Side-chain variation in a minibinder against a DUF2867 protein

A tryptophan on one helix is the most distinctive residue of this site on the DUF2867 domain-containing protein from Erythrobacteraceae. It belongs to a largely nonpolar helical surface bordered by charged residues.

Target sequence: MACRTGIFAPPAWTHPAWQAARGALILRPMGKVRACELPEGSLLAGFGGADDYRDCFCREVPGEVSLEQYIERFYSSAVFRPERVVLGLIGRGASAEDIRALASGESDQIAVWKVVERKPDEILLLSRDTNTASWLAVSSSSEAVGQTKNKTKLLFGSWVGGINESRWRVMLAPHVWYSRLLLESAAKGLS

Starting 84-residue minibinder: DDDEEAWLEAAAGLAERYYFSEEFQSEVKKYGPGKKMKKLYKAAKKIFKELGKKYSEKEKKHLKNFMYYILAMAAAILIEEKKQ

Predicted structure:
Amino acid sequence: MACRTGIFAPPAWTHPAWQAARGALILRPMGKVRACELPEGSLLAGFGGADDYRDCFCREVPGEVSLEQYIERFYSSAVFRPERVVLGLIGRGASAEDIRALASGESDQIAVWKVVERKPDEILLLSRDTNTASWLAVSSSSEAVGQTKNKTKLLFGSWVGGINESRWRVMLAPHVWYSRLLLESAAKGLS
Amino acid sequence: DDDEEAWLEAAAGLAERYYFSEEFQSEVKKYGPGKKMKKLYKAAKKIFKELGKKYSEKEKKHLKNFMYYILAMAAAILIEEKKQ
């Protein structure tokens, strides 16, 4: 029977209770970071299968921020440092030079992530060992007529391939919490 | 804000339960990162305790849950290396 095998059970992130909780959480700001619609045509939207997990968080900062500046601040942030140290202990660390080389485009890898594709305003990185991807993007915007400053929308999203319902279920909350904290920390470094 | 906090509170500890589950621990034992995982665990606790000094007691719960997420990720990387 299909229901006895669980083959036709929806993935955890499509569960109605999860979708309702995610919707409520996504619409509420955490600092100035918010969940947002993943832009159509983005590297993240096009990566992997249609039913794979994706999320997208965003925040605006004043001024013009390049993808290079955003990458450097994201991976240099104090919030990311514990992950760098833990990964360093297993031989997969990221030095300041590694971060700079990734940010400038001189390197196509950092720690456990390898660049899948990079465009002027977005980058997609894949960790094959964990079947996860990270996506960073910048989107410039101009204020209305009569204002002299621009704003930049910073975007951070993730992809998780394959269905591991037990792992995915337990990791959703810490992943979402951490993703918002990472973006907020990067944004504070750029304002 | 009460809804977000309730959701995060309900999910607090889930990554920890996974980390200590028989499923996860047996995989760690099978593929052999055991001693390295113990060293990682001790180091992570130290690092996250220091980071946690900036956060409220409620936020420390979530930071602890995230610590177990990072440890599970590190284990997955080591296990995949063994399978290669």

All structures and binding effects described here are computed, not measured. Each round makes substitutions in the template, meaning the best binder so far.

1. The substitution p.Ile70Val, in helix 4, leaves predicted binding about the same. Ile70 lies against target Glu83 and Val86, whereas valine, one carbon shorter, reaches only Val86. The Glu83 contact appears dispensable, and the template is unchanged.

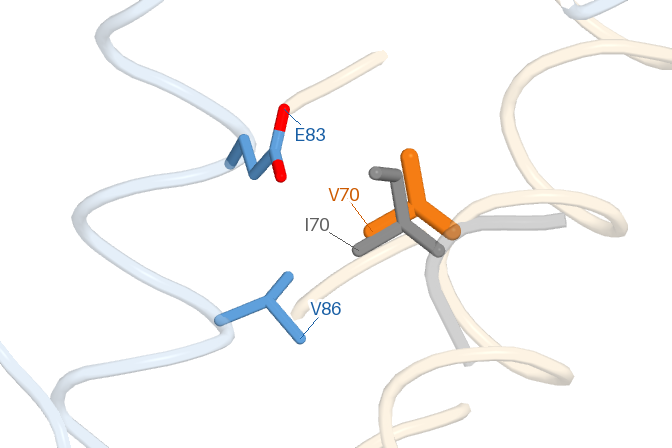
Binder p.Ile70Val beside target Glu83 and Val86, with the old side chain gray, the new one orange and target residues blue. Dashes in these pictures mark polar contacts in a single prediction; some don't hold up in repeat predictions, and the text doesn't count them.

2. With p.Ile77Lys, also in helix 4, the design is a poorer predicted binder. Isoleucine nestles among target Ile90, Val112, Asp129 and Thr130. Lysine forms a salt bridge with Asp129 but loses Ile90 and Thr130, and the binder shifts. Its charge also approaches target Arg92, so repulsion and lost packing probably outweigh the new pairing. Ile77 stays.

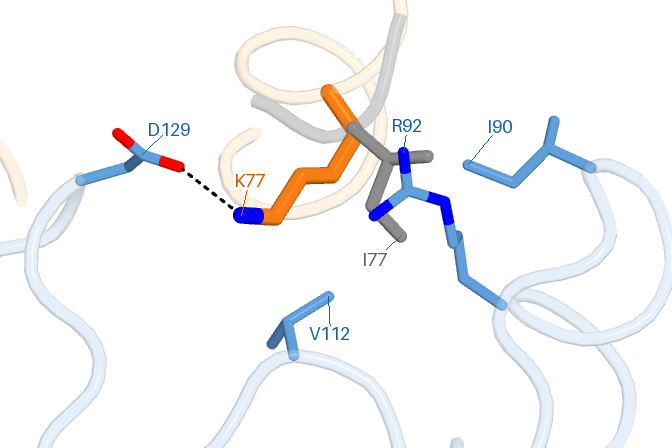
Binder p.Ile77Lys among target Ile90, Arg92, Val112 and Asp129, with the old binder overlaid on the new pose.

3. A far poorer predicted binder results from p.Lys36Thr in helix 3, and it is set aside. Lysine only grazes target Ile90, yet the variant cannot be placed reliably on the target. So marginal a contact does not explain the loss.

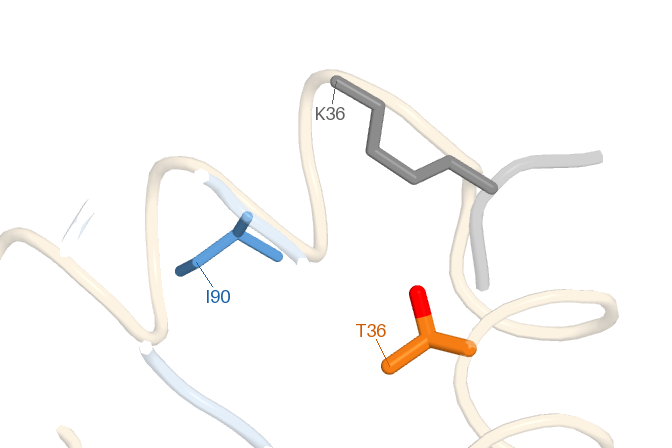
Binder p.Lys36Thr near target Ile90, with the variant overlaid on the earlier pose.

4. The helix 4 variant p.His62Trp is neither a better nor a poorer predicted binder. Either ring rests on target Trp177, suggesting that extra aromatic surface adds little here. The template keeps histidine.

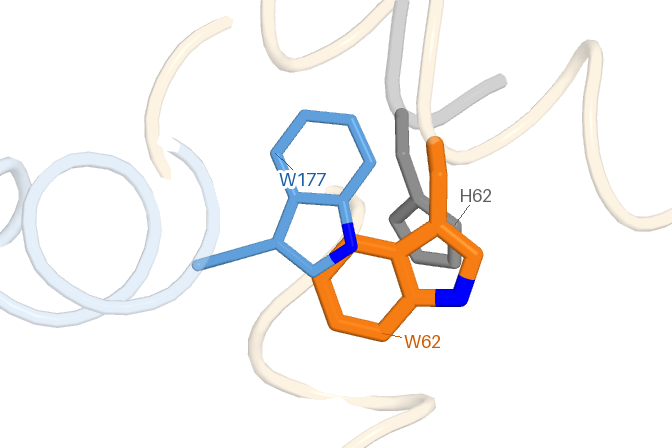
Binder p.His62Trp beside target Trp177.

5. Introducing p.Ile47Ala into helix 3 gives a better predicted binder. Isoleucine touches target Pro82 and Val85, and alanine retains only Pro82. Elsewhere, binder Leu51 meets target Val79, and binder Glu4 and Glu27 form salt bridges with target Arg180 and Arg167, respectively, while a few other contacts lapse. A small, helix-favoring residue may let the surfaces settle together more comfortably. This variant becomes the template.

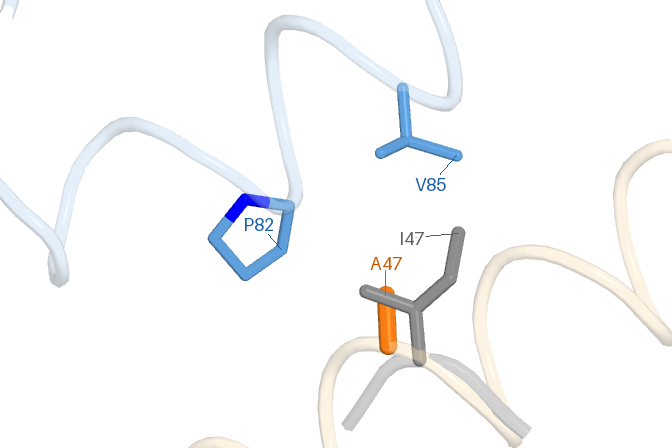
Binder p.Ile47Ala opposite target Pro82 and Val85.

6. The design carrying p.Phe66Val in helix 4 is a better predicted binder. Phenylalanine contacts target Pro174 and Tyr178, and valine adds Trp177 to these. One turn away, binder Tyr69 now lies against target Pro174 and His175, hydrogen-bonding to the latter. Removing the bulky ring plausibly improves the fit between the helices. Val66 is carried forward.

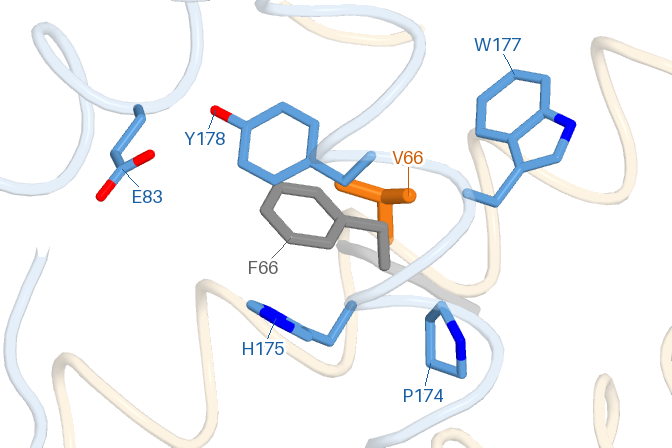
Binder p.Phe66Val with target Pro174, His175, Trp177 and Tyr178.

7. Predicted binding is essentially unaltered by p.Lys54Phe in helix 3. Lysine brushes target Ala78, while phenylalanine finds no lasting partner, so its nonpolar surface apparently goes unused. Lys54 remains.

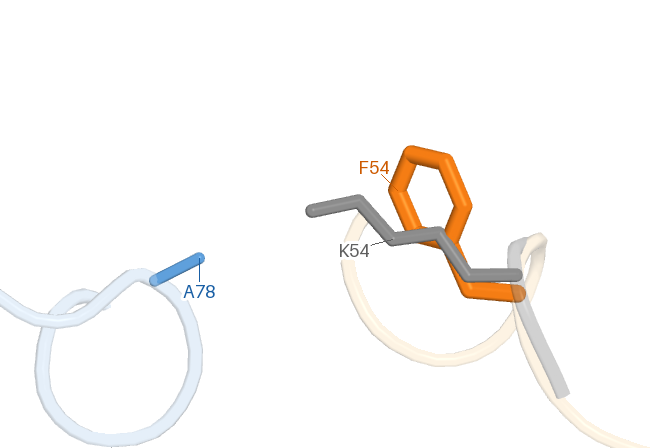
Binder p.Lys54Phe near target Ala78.

8. The substitution p.Tyr55Pro, in the loop before helix 4, makes a far poorer predicted binder. Tyrosine leans on target Leu181, but proline makes no stable contact. The binder shifts, separating its Trp7 from target Ala173, its Glu27 from Arg167 and its Leu40 from Ile90. Proline's constrained backbone may distort the loop and displace the helices. The template stands.

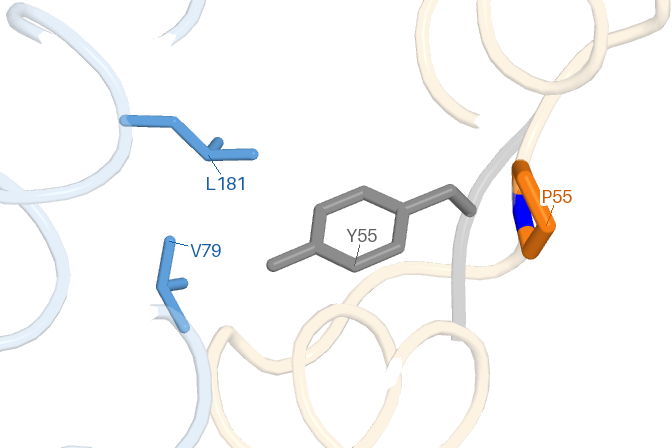
Binder p.Tyr55Pro near target Val79 and Leu181.

9. An equivalent predicted binder comes from p.Glu80Tyr, late in helix 4. Tyrosine preserves glutamate's contact with target Asp129 and adds Arg128, but losses elsewhere include the salt bridge from binder Glu27 to target Arg167. Gains and losses may cancel, and Glu80 is retained.

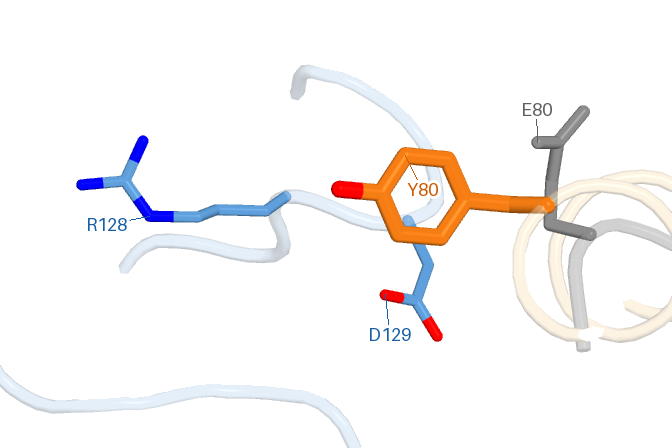
Binder p.Glu80Tyr beside target Arg128 and Asp129.

10. Together, p.Lys36Met, p.His62Phe and p.Ala72Ile yield a far poorer predicted binder, and none is kept. In the template, Lys36 skims target Leu89 and Ile90, while on helix 4 His62 meets target Trp177 and Ala72 meets target Trp168. The variant has no dependable modelled placement, so its contacts are unknown, and this round cannot single out a cause.

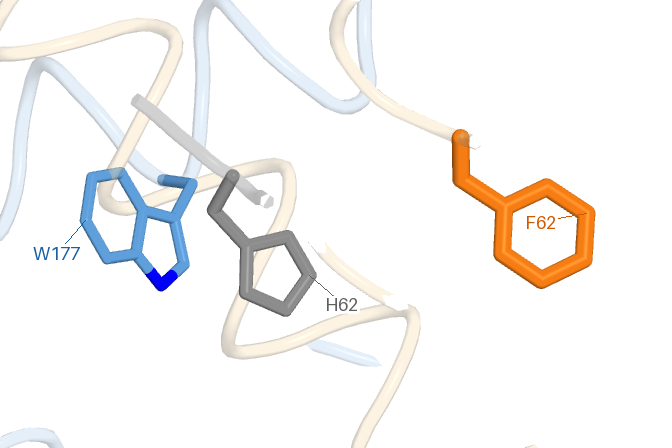
Binder p.His62Phe beside target Trp177, with the variant overlaid on the earlier pose.

11. With p.Glu4His in helix 1, predicted binding holds level. A salt bridge to target Arg180 gives way to glancing contact with Val176 and Arg180, suggesting that this peripheral charge pair contributes little. The template is unchanged.

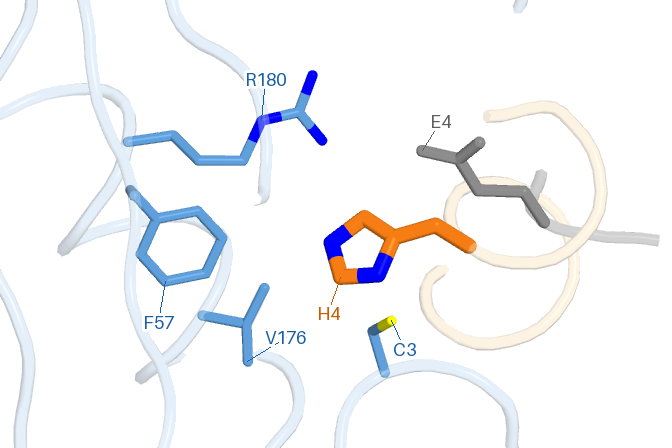
Binder p.Glu4His near target Val176 and Arg180, with the old binder overlaid on the new pose.

12. The neighboring substitution p.Glu5Ser produces a comparable predicted binder. Neither side chain consistently touches the target, which fits the lack of effect. Glu5 stays.

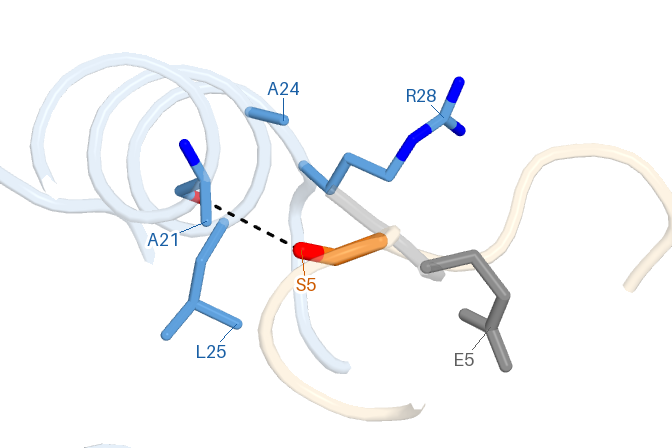
Binder p.Glu5Ser with target Ala21, Ala24, Leu25 and Arg28.

13. Combining p.Ala11Asn, p.Pro33Leu and p.Ala76Gln gives a better predicted binder. In helix 1, Asn11 rests on target Ala173, which alanine scarcely reaches. In helix 4, Gln76 exchanges alanine's contact with target Trp168 for a hydrogen bond to Arg167, a suitable partner for its amide oxygen. Binder position 33 has no lasting target contact either way, although replacing proline could steady helix 3. Credit cannot be apportioned, and all three enter the template.

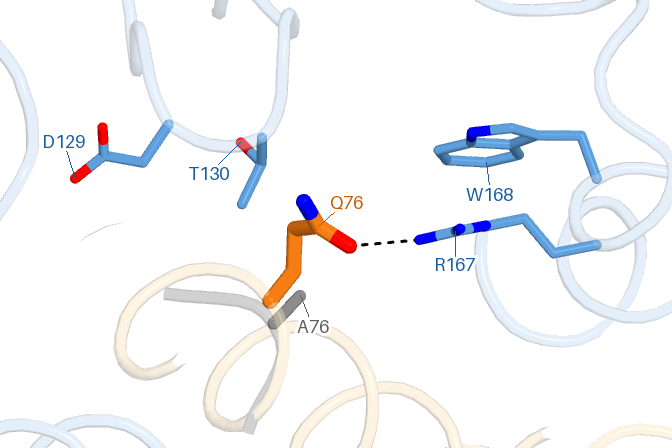
Binder p.Ala76Gln among target Asp129, Thr130, Arg167 and Trp168.

14. The combination of p.Lys36Gly, p.Phe48Tyr and p.Tyr55Ala leaves predicted binding much as it is. Gly36 gives up lysine's hydrogen bond to the target Leu89 backbone and its contact with Ile90. Ala55 loses target Leu181, while Tyr48, in helix 3, covers target Pro82 as phenylalanine does. Unless these changes compensate for one another, the setbacks in rounds 3 and 8 probably owe more to the incoming threonine and proline than to the side chains removed. None is adopted.

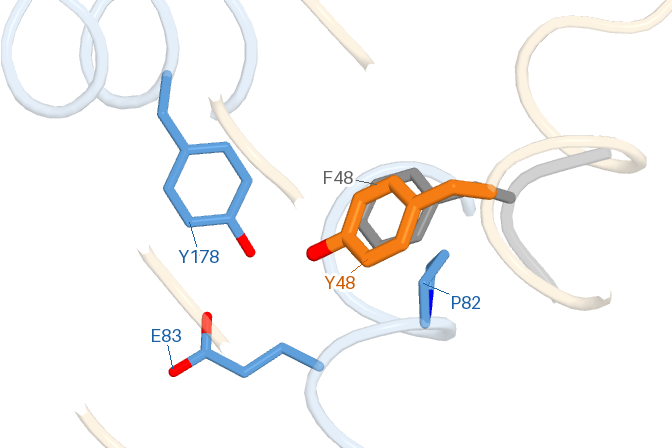
Binder p.Phe48Tyr with target Pro82, Glu83 and Tyr178.

15. Bearing p.His62Phe, p.Ala72Ile and p.Met73Ala in helix 4, the design is a similar predicted binder. Phe62 maintains contact with target Trp177, and Ile72 with target Met171, while Ala73 hardly reaches target Thr130, methionine's partner. Tolerance of the first two substitutions points to p.Lys36Met as the liability in round 10, although the backgrounds differ. The template stands.

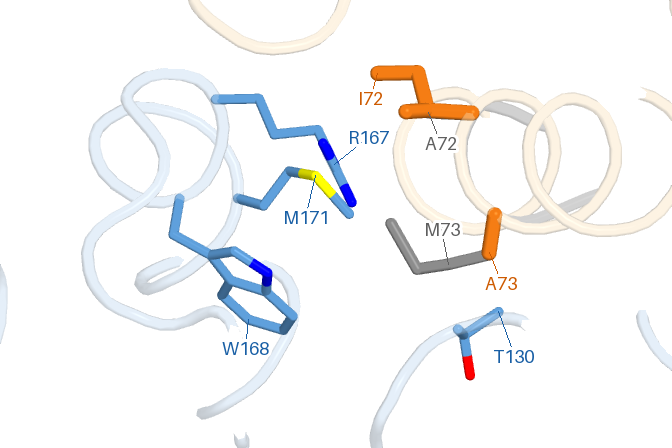
Binder p.Ala72Ile and p.Met73Ala among target Thr130, Arg167, Trp168 and Met171.

16. No appreciable change in predicted binding follows p.Ala15Val in helix 1. Alanine touches target Met171, whereas valine contacts Pro174 and makes a hydrogen bond between its backbone and that of target Val170. Binder Asn65 and Val66 both lose Pro174, so packing seems merely redistributed. Ala15 is retained.

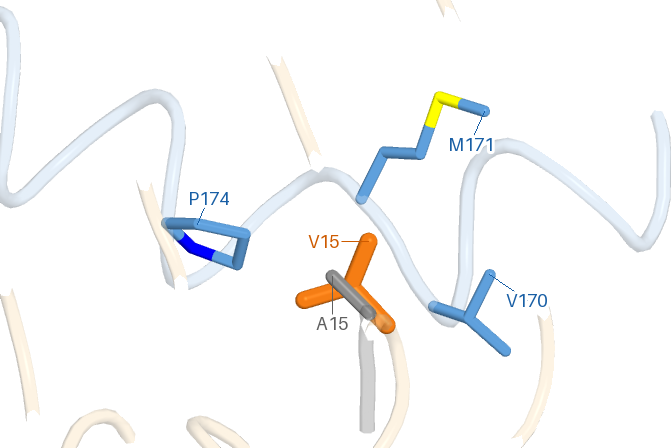
Binder p.Ala15Val beside target Val170, Met171 and Pro174.

The best design overall is the template from round 13, a far better predicted binder than the start, with a confidently modelled interface. It carries p.Ala11Asn, p.Pro33Leu, p.Ile47Ala, p.Phe66Val and p.Ala76Gln.

Final sequence: DDDEEAWLEANAGLAERYYFSEEFQSEVKKYGLGKKMKKLYKAAKKAFKELGKKYSEKEKKHLKNVMYYILAMAAQILIEEKKQ

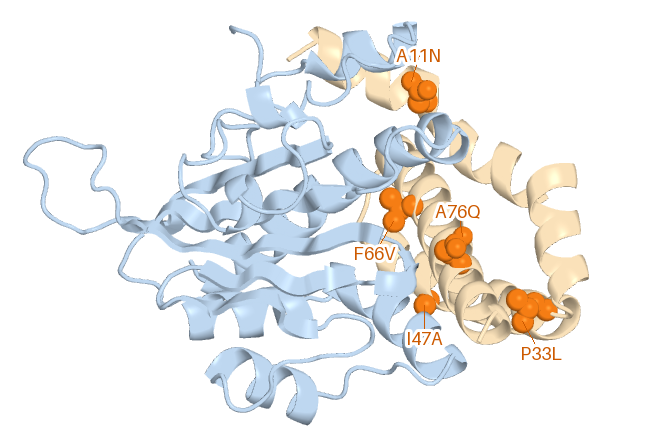
The final complex, with the target pale blue, the binder pale orange and side chains that differ from the start as orange spheres.

The predictions favor a broad nonpolar binder face with modest side chains where the helices meet. The clearest preferences are alanine over isoleucine at binder position 47, opposite target Pro82, and valine over phenylalanine at 66, against target Pro174, Trp177 and Tyr178. Helix 4 carries much of the interface: Tyr69 engages target Pro174 and His175, isoleucine or valine at 70 covers target Val86, and nonpolar Ile77 sits against target Ile90 and Val112. Several aromatic rings serve at 62, facing target Trp177. Binder Trp7, Leu8, Tyr18 and Leu40 extend the packing, though they, like Tyr69, are not varied.

At the margins, the favored design pairs its Gln76 with target Arg167 and its Glu81 with target Arg92, but neither interaction is tested alone. Aromatic residues at binder positions 54 and 80 bring no predicted gain. The predictions argue against lysine at 77, proline at 55, and threonine or possibly methionine at 36, even though glycine there is tolerated in combination.